Designing a minibinder against cyclic pyranopterin monophosphate synthase

A methionine, set between an aspartate and a valine in one helix, is the most distinctive residue of this site on bacterial cyclic pyranopterin monophosphate synthase. Around it, aliphatic side chains mingle with charged ones. All structures and binding effects described here are predictions, and none has been measured.

The target sequence is: MARKSSAKQPAAEKPAAKLSHLGAGGEARMVDVSGKDTTERVAVAEGHIVMQTETLDIVLNGNAVKGDVLGAARIAGIMAAKRTHQLIPLCHPLPITKVAIDIEPDHRLPGFVVQATVKVTGQTGVEMEALTAASVACLTIYDMVKAVEKGMRIEGIRLLEKTGGKSGTYRAEGHEPNEKSSKG

The starting 66-residue binder is: DDDDDDDDDDDDDRRRRRRLRALARAIQEALDENNDEVADELLREFRKIRSDPAFRRFFERYLRGE

Initially, binder Ile27, Gln28 and Leu31, in helix 1, cover target Ile75, Ile78 and Met79. In helix 3, binder Phe59, Tyr62 and Leu63 meet target Met144, Val65 and Val148, respectively. Salt bridges join binder Arg21, Asp36, Asp40 and Arg50 to target Asp68, Lys82, Arg83 and Asp143, in that order. Each trial alters the current lead, beginning with this design.

Trial 1 sets p.Gln28Met, p.Leu31Ile, p.Asp40Ala and p.Phe46Met against the current lead, which keeps a large predicted advantage. The variant cannot be placed reliably. Alanine cannot form the salt bridge to target Arg83, and branched isoleucine may fit target Ile78 and Met79 less well, but the four effects are inseparable.

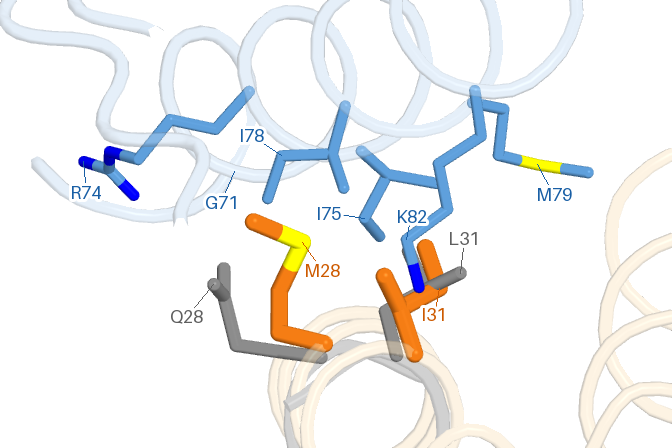
Changes p.Leu31Ile and p.Gln28Met are overlaid on the earlier pose near target Ile75, Ile78, Met79 and Lys82, with old side chains gray, new ones orange and target residues blue. The close-ups each come from a single predicted structure, whose polar contacts are dashed; a bond that most other predictions lack is treated as absent in the text.

For p.Leu63Lys, trial 2 computes weaker binding. Binder Leu63 rests against target Val148, and the variant's position is uncertain. A charged amine presumably suits this hydrophobic spot poorly.

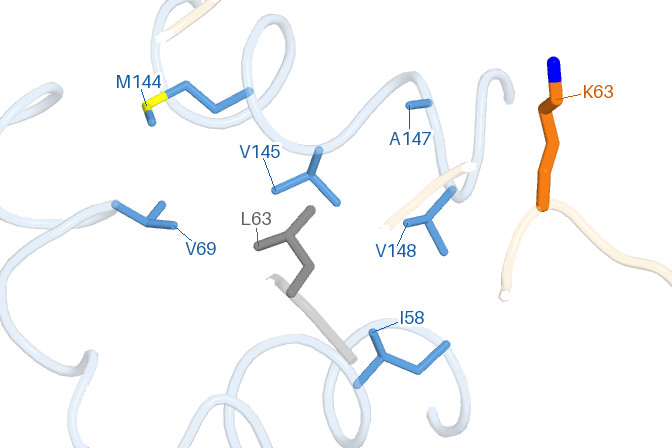
Change p.Leu63Lys is overlaid on the earlier pose near target Ile58, Val145 and Val148.

If we introduce p.Glu60Gln in trial 3, the model gives looser binding. Binder Glu60, in helix 3, only grazes target Ala147, so its contacts do not explain why the neutral amide leaves the complex poorly defined.

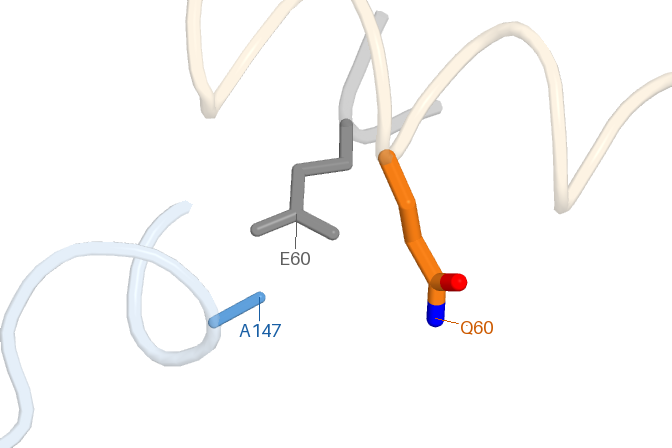
Change p.Glu60Gln appears beside target Ala147.

In trial 4, p.Arg50Lys and p.Arg64Tyr make the binder a worse predicted partner, without a dependable placement. Binder Arg64 has no lasting contact, while Arg50, in helix 2, pairs with target Asp143. Lysine keeps the charge but may not reproduce that geometry, although either change could be responsible.

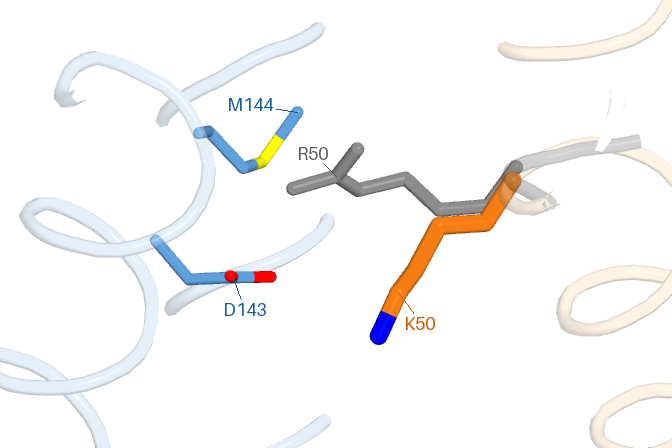
Change p.Arg50Lys is overlaid on the earlier pose near target Asp143 and Met144.

Trial 5 compares p.Leu43Arg, p.Arg50His, p.Tyr62Ala and p.Gly65Asn with the current lead, and the prediction strongly favors the lead. No trustworthy arrangement emerges. The set places a charge near target Met79, shortens the partner of target Asp143 and removes the ring lying against target Val65, any of which could matter.

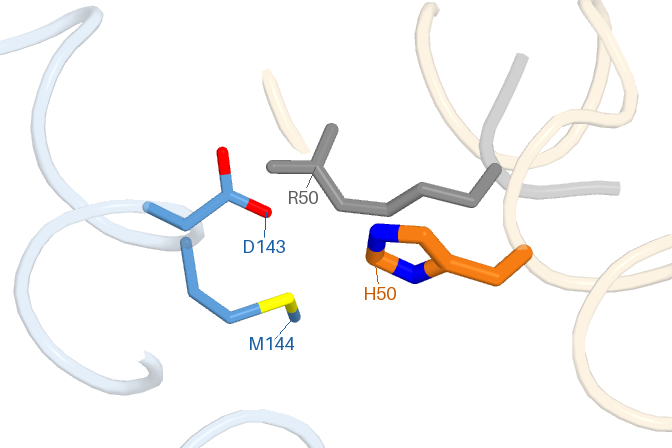
Change p.Arg50His appears near target Asp143 and Met144.

The computed result of p.Glu60Arg, in trial 6, is weaker binding, with the docking again uncertain. Neither glutamine nor arginine matches glutamate here, and the faint contact with target Ala147 offers no clear reason.

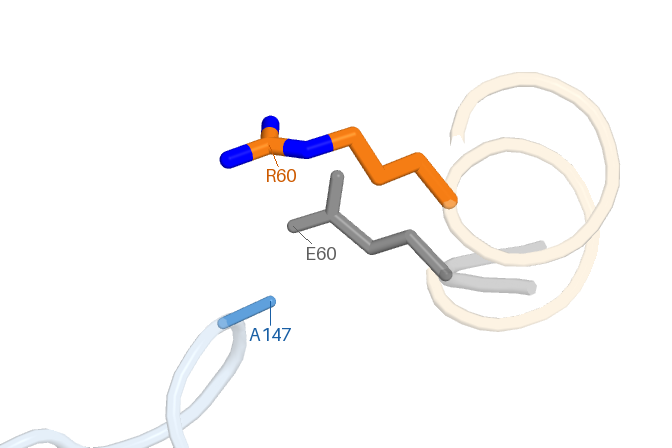
Change p.Glu60Arg is overlaid on the earlier pose beside target Ala147.

When trial 7 introduces p.Asp40Asn, p.Glu60Asp, p.Leu63Phe and p.Gly65Leu, modelled binding loosens. Neutralizing the partner of target Arg83 or crowding target Val148 with a ring might contribute, but the variant's orientation is too doubtful to tell.

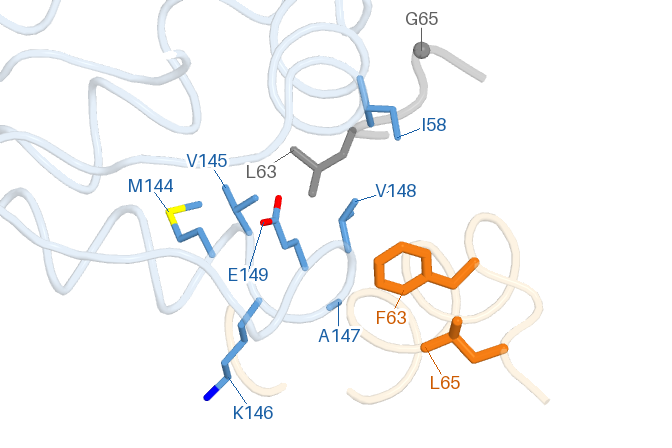
Changes p.Leu63Phe and p.Gly65Leu are overlaid on the earlier pose near target Ile58, Ala147 and Val148.

In trial 8, p.Phe59Trp makes the binder bind better in the prediction. Phenylalanine lies against target Met144 alone, whereas tryptophan also reaches target Asp68 and Val69 and hydrogen-bonds to the Met144 backbone. The indole seems suited to this spot because it combines a broad face with a hydrogen-bond donor. Binder Tyr62 also gains packing against target Ala64 and a hydrogen bond to the Val65 backbone. This variant becomes the current lead.

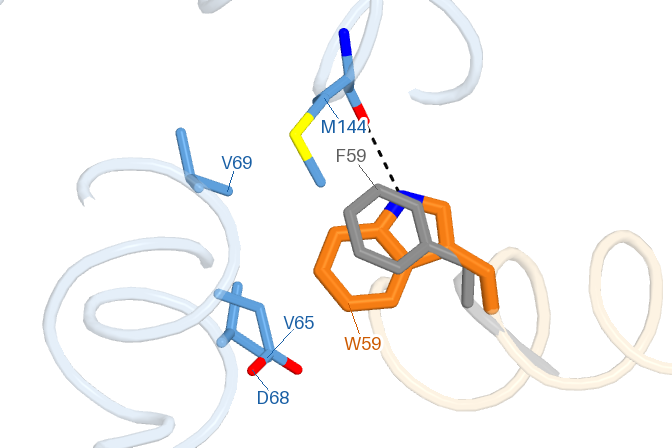
Change p.Phe59Trp appears among target Val65, Asp68, Val69 and Met144.

Trial 9 weighs p.Ala24Trp and p.Trp59His against the current lead, and the computed advantage stays with the lead. The variant has no well-defined placement. Histidine offers less surface to target Val69 and Met144, while tryptophan may be too bulky where binder Ala24 just brushes target Ile75.

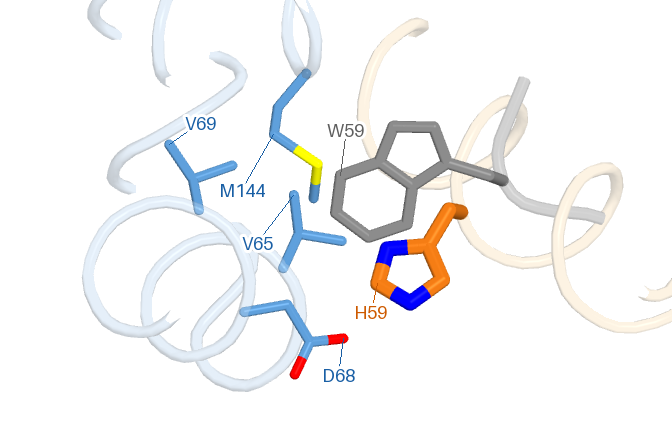
Change p.Trp59His appears near target Asp68, Val69 and Met144.

For p.Arg17Met, p.Ile27Thr, p.Tyr62Ile and p.Leu63Tyr, trial 10 computes much weaker binding and no reliable complex. In the current lead, binder Arg17 pairs with target Asp68, Ile27 covers target Ile75, and Leu63 meets target Ile58 and Val148. Losing that charge and adding hydroxyls at hydrophobic contacts are plausible costs, though none is isolated.

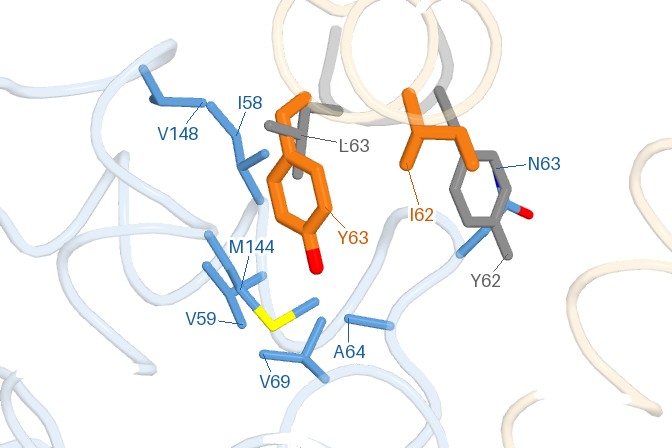
Changes p.Leu63Tyr and p.Tyr62Ile appear near target Ile58, Ala64 and Val148.

If we introduce p.Ala24Leu in trial 11, we see tighter predicted binding. Where alanine in helix 1 scarcely reaches target Ile75, leucine packs against it and against target Asp68 and Ala72, apparently filling spare room. Binder Leu20 and Leu31 gain contacts with target Asp68 and Ile75, respectively, and binder Arg50 again pairs with target Asp143. The change is carried forward.

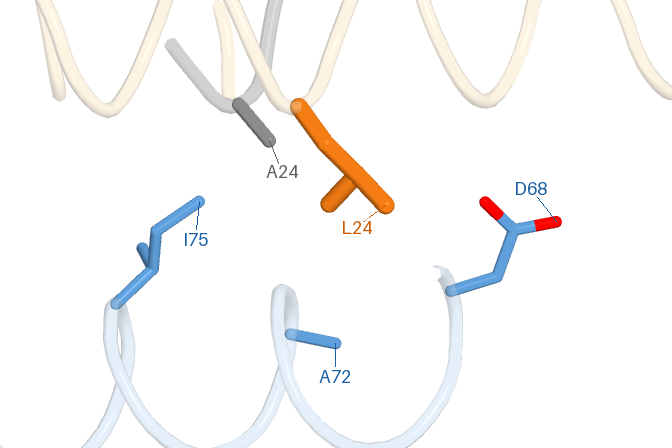
Change p.Ala24Leu appears beside target Asp68, Ala72 and Ile75.

In trial 12, p.Trp59Tyr makes the binder a far worse predicted partner. Tyrosine retains both the packing and the backbone hydrogen bond at target Met144, but no longer covers target Asp68 and Val69. Binder Arg21 loses its salt bridge to target Asp68, and binder Tyr62 its hydrogen bonds to target Ala64 and Asp68. A donor alone therefore seems insufficient without the indole's breadth.

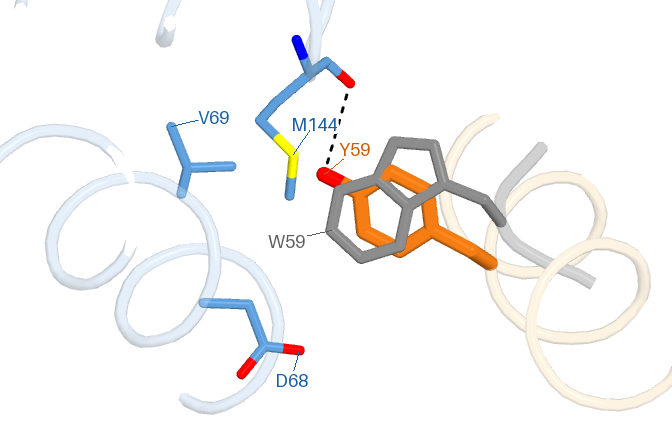
Change p.Trp59Tyr appears near target Asp68, Val69 and Met144.

Trial 13 sets p.Asn34Lys and p.Leu43Tyr against the current lead, with a large predicted advantage to the variant. In the binder's loop, lysine exchanges asparagine's hydrogen bond to target Lys82 for one to the backbone of target Thr97, in a strand. In helix 2, tyrosine extends leucine's contact with target Met79 to Ile75, while binder Leu31 withdraws from both. Binder Arg56 replaces Arg50 as the partner of target Asp143, despite lying near target Lys146. Longer reach and broader packing may both help, and both changes are kept.

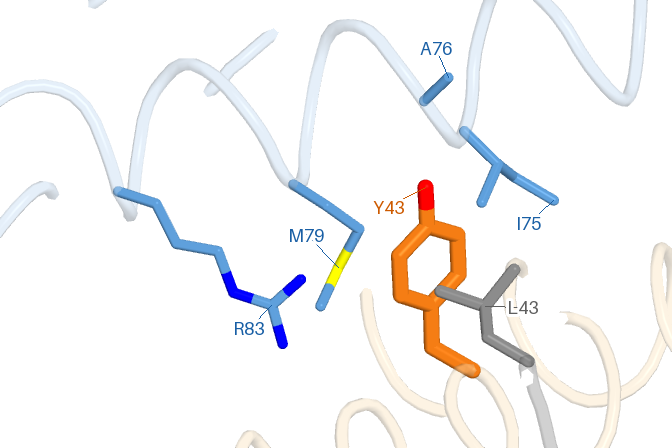
Change p.Leu43Tyr appears among target Ile75, Ala76, Met79 and Arg83.

Computed for p.Leu24Arg, p.Tyr43Ile, p.Trp59Val and p.Tyr62Ser in trial 14 is much weaker binding, with no settled orientation. The set removes three aromatic rings from the interface and puts a charge beside target Ala72 and Ile75, probably undermining packing along all three binder helices.

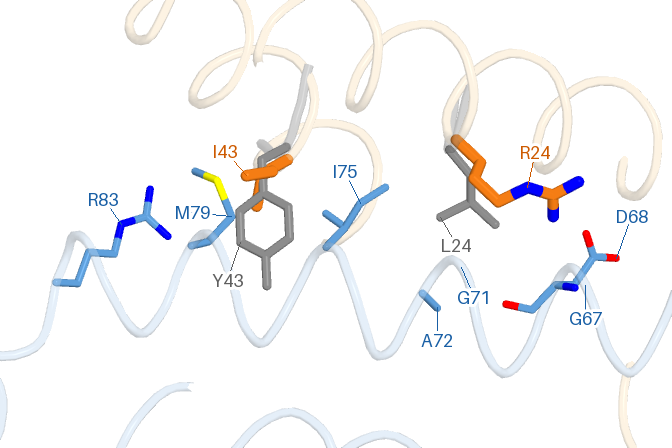
Changes p.Leu24Arg and p.Tyr43Ile are overlaid on the earlier pose near target Ala72, Ile75 and Met79.

With p.Asp7Pro and p.Asp9Gln introduced in trial 15, modelled binding holds about steady. Neither position in the binder's acidic leading loop engages the target persistently, before or after, and the current lead stands.

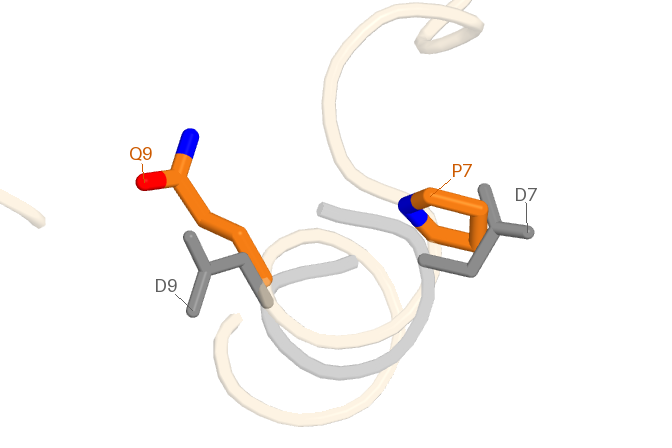
Changes p.Asp7Pro and p.Asp9Gln appear with no target residue close enough to draw.

In trial 16, p.Arg17Leu, p.Ala22Glu, p.Asp40Glu and p.Tyr62Leu improve predicted binding. Binder Glu40 preserves the salt bridge to target Arg83, and its longer chain also lies against target Met79. Binder Leu62 gives up tyrosine's hydrogen bond to target Asp68 and contact with Ala64, but keeps Val65 and gains packing and a backbone hydrogen bond with target Asn63. Binder Leu17 only skims target Asp68, and Glu22 makes no stable contact. Elsewhere, packing is gained at target Met79 and Met144, while binder Leu24 loses target Asp68 and Ala72. No single change can be credited, and all four are retained.

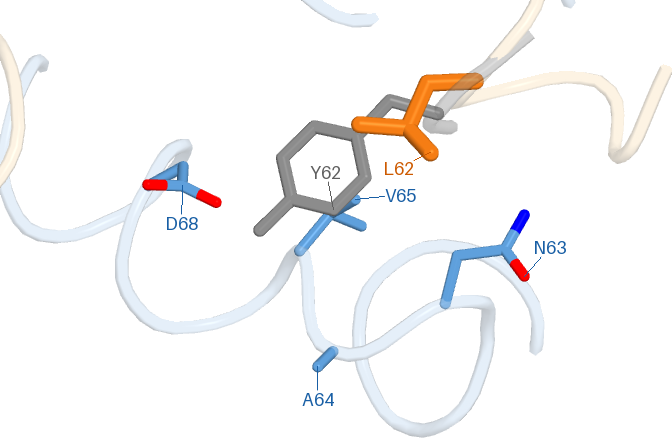
Change p.Tyr62Leu appears near target Asn63, Ala64, Val65 and Asp68.

Trial 17 compares p.Arg47Leu with the current lead and predicts roughly a tie. Leucine removes a positive charge from helix 2 near target Arg83, but forms no lasting contact, and binder Arg50 leaves target Met144. These effects may cancel or simply be small, and the change is not kept.

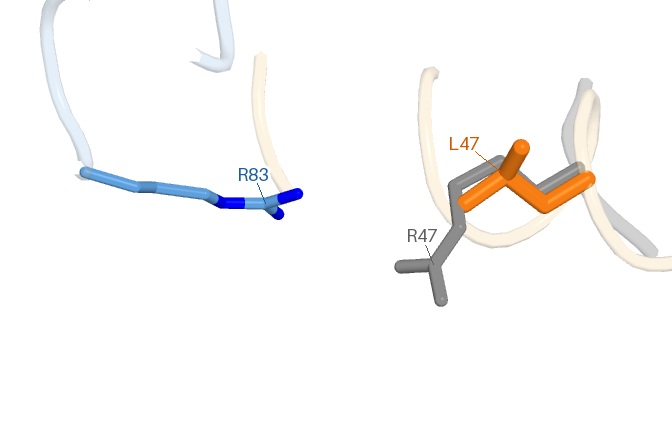
Change p.Arg47Leu appears near target Arg83.

The best design is thus that of trial 16, with a confidently modelled interface and far better predicted binding than the start. It carries p.Arg17Leu, p.Ala22Glu, p.Ala24Leu, p.Asn34Lys, p.Asp40Glu, p.Leu43Tyr, p.Phe59Trp and p.Tyr62Leu.

Its sequence is: DDDDDDDDDDDDDRRRLRRLRELLRAIQEALDEKNDEVAEELYREFRKIRSDPAFRRFWERLLRGE

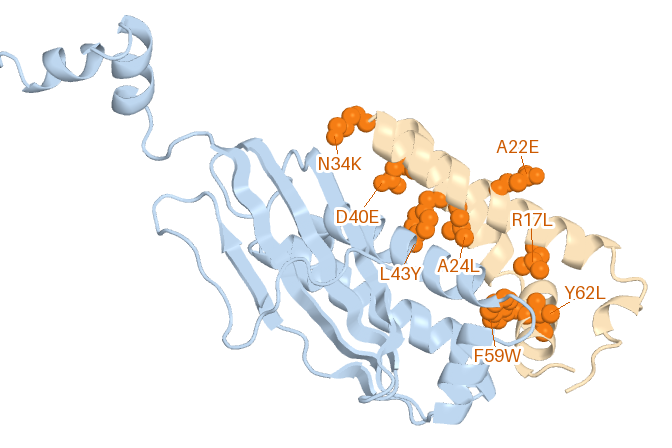
The whole final complex shows the target in pale blue and the binder in pale orange, with side chains that differ from the start as orange spheres.

The predictions favor a binder that covers two largely hydrophobic patches. At target Met144 and Val69, they prefer tryptophan at binder position 59, with Leu63 against target Ile58, Val145 and Val148. Along target Ile75, Ile78 and Met79, they favor leucine at binder position 24, accompanied by Ile27, Leu31 and Tyr43. Binder Tyr43, Lys34, Glu40 and Leu62 are supported only in combination with other changes. Around these patches, the favored design pairs binder Arg21 and Arg56 with target Asp68 and Asp143, and binder Asp36 and Glu40 with target Lys82 and Arg83. The predictions argue against smaller rings at binder position 59, lysine at 63, and glutamine or arginine in place of Glu60.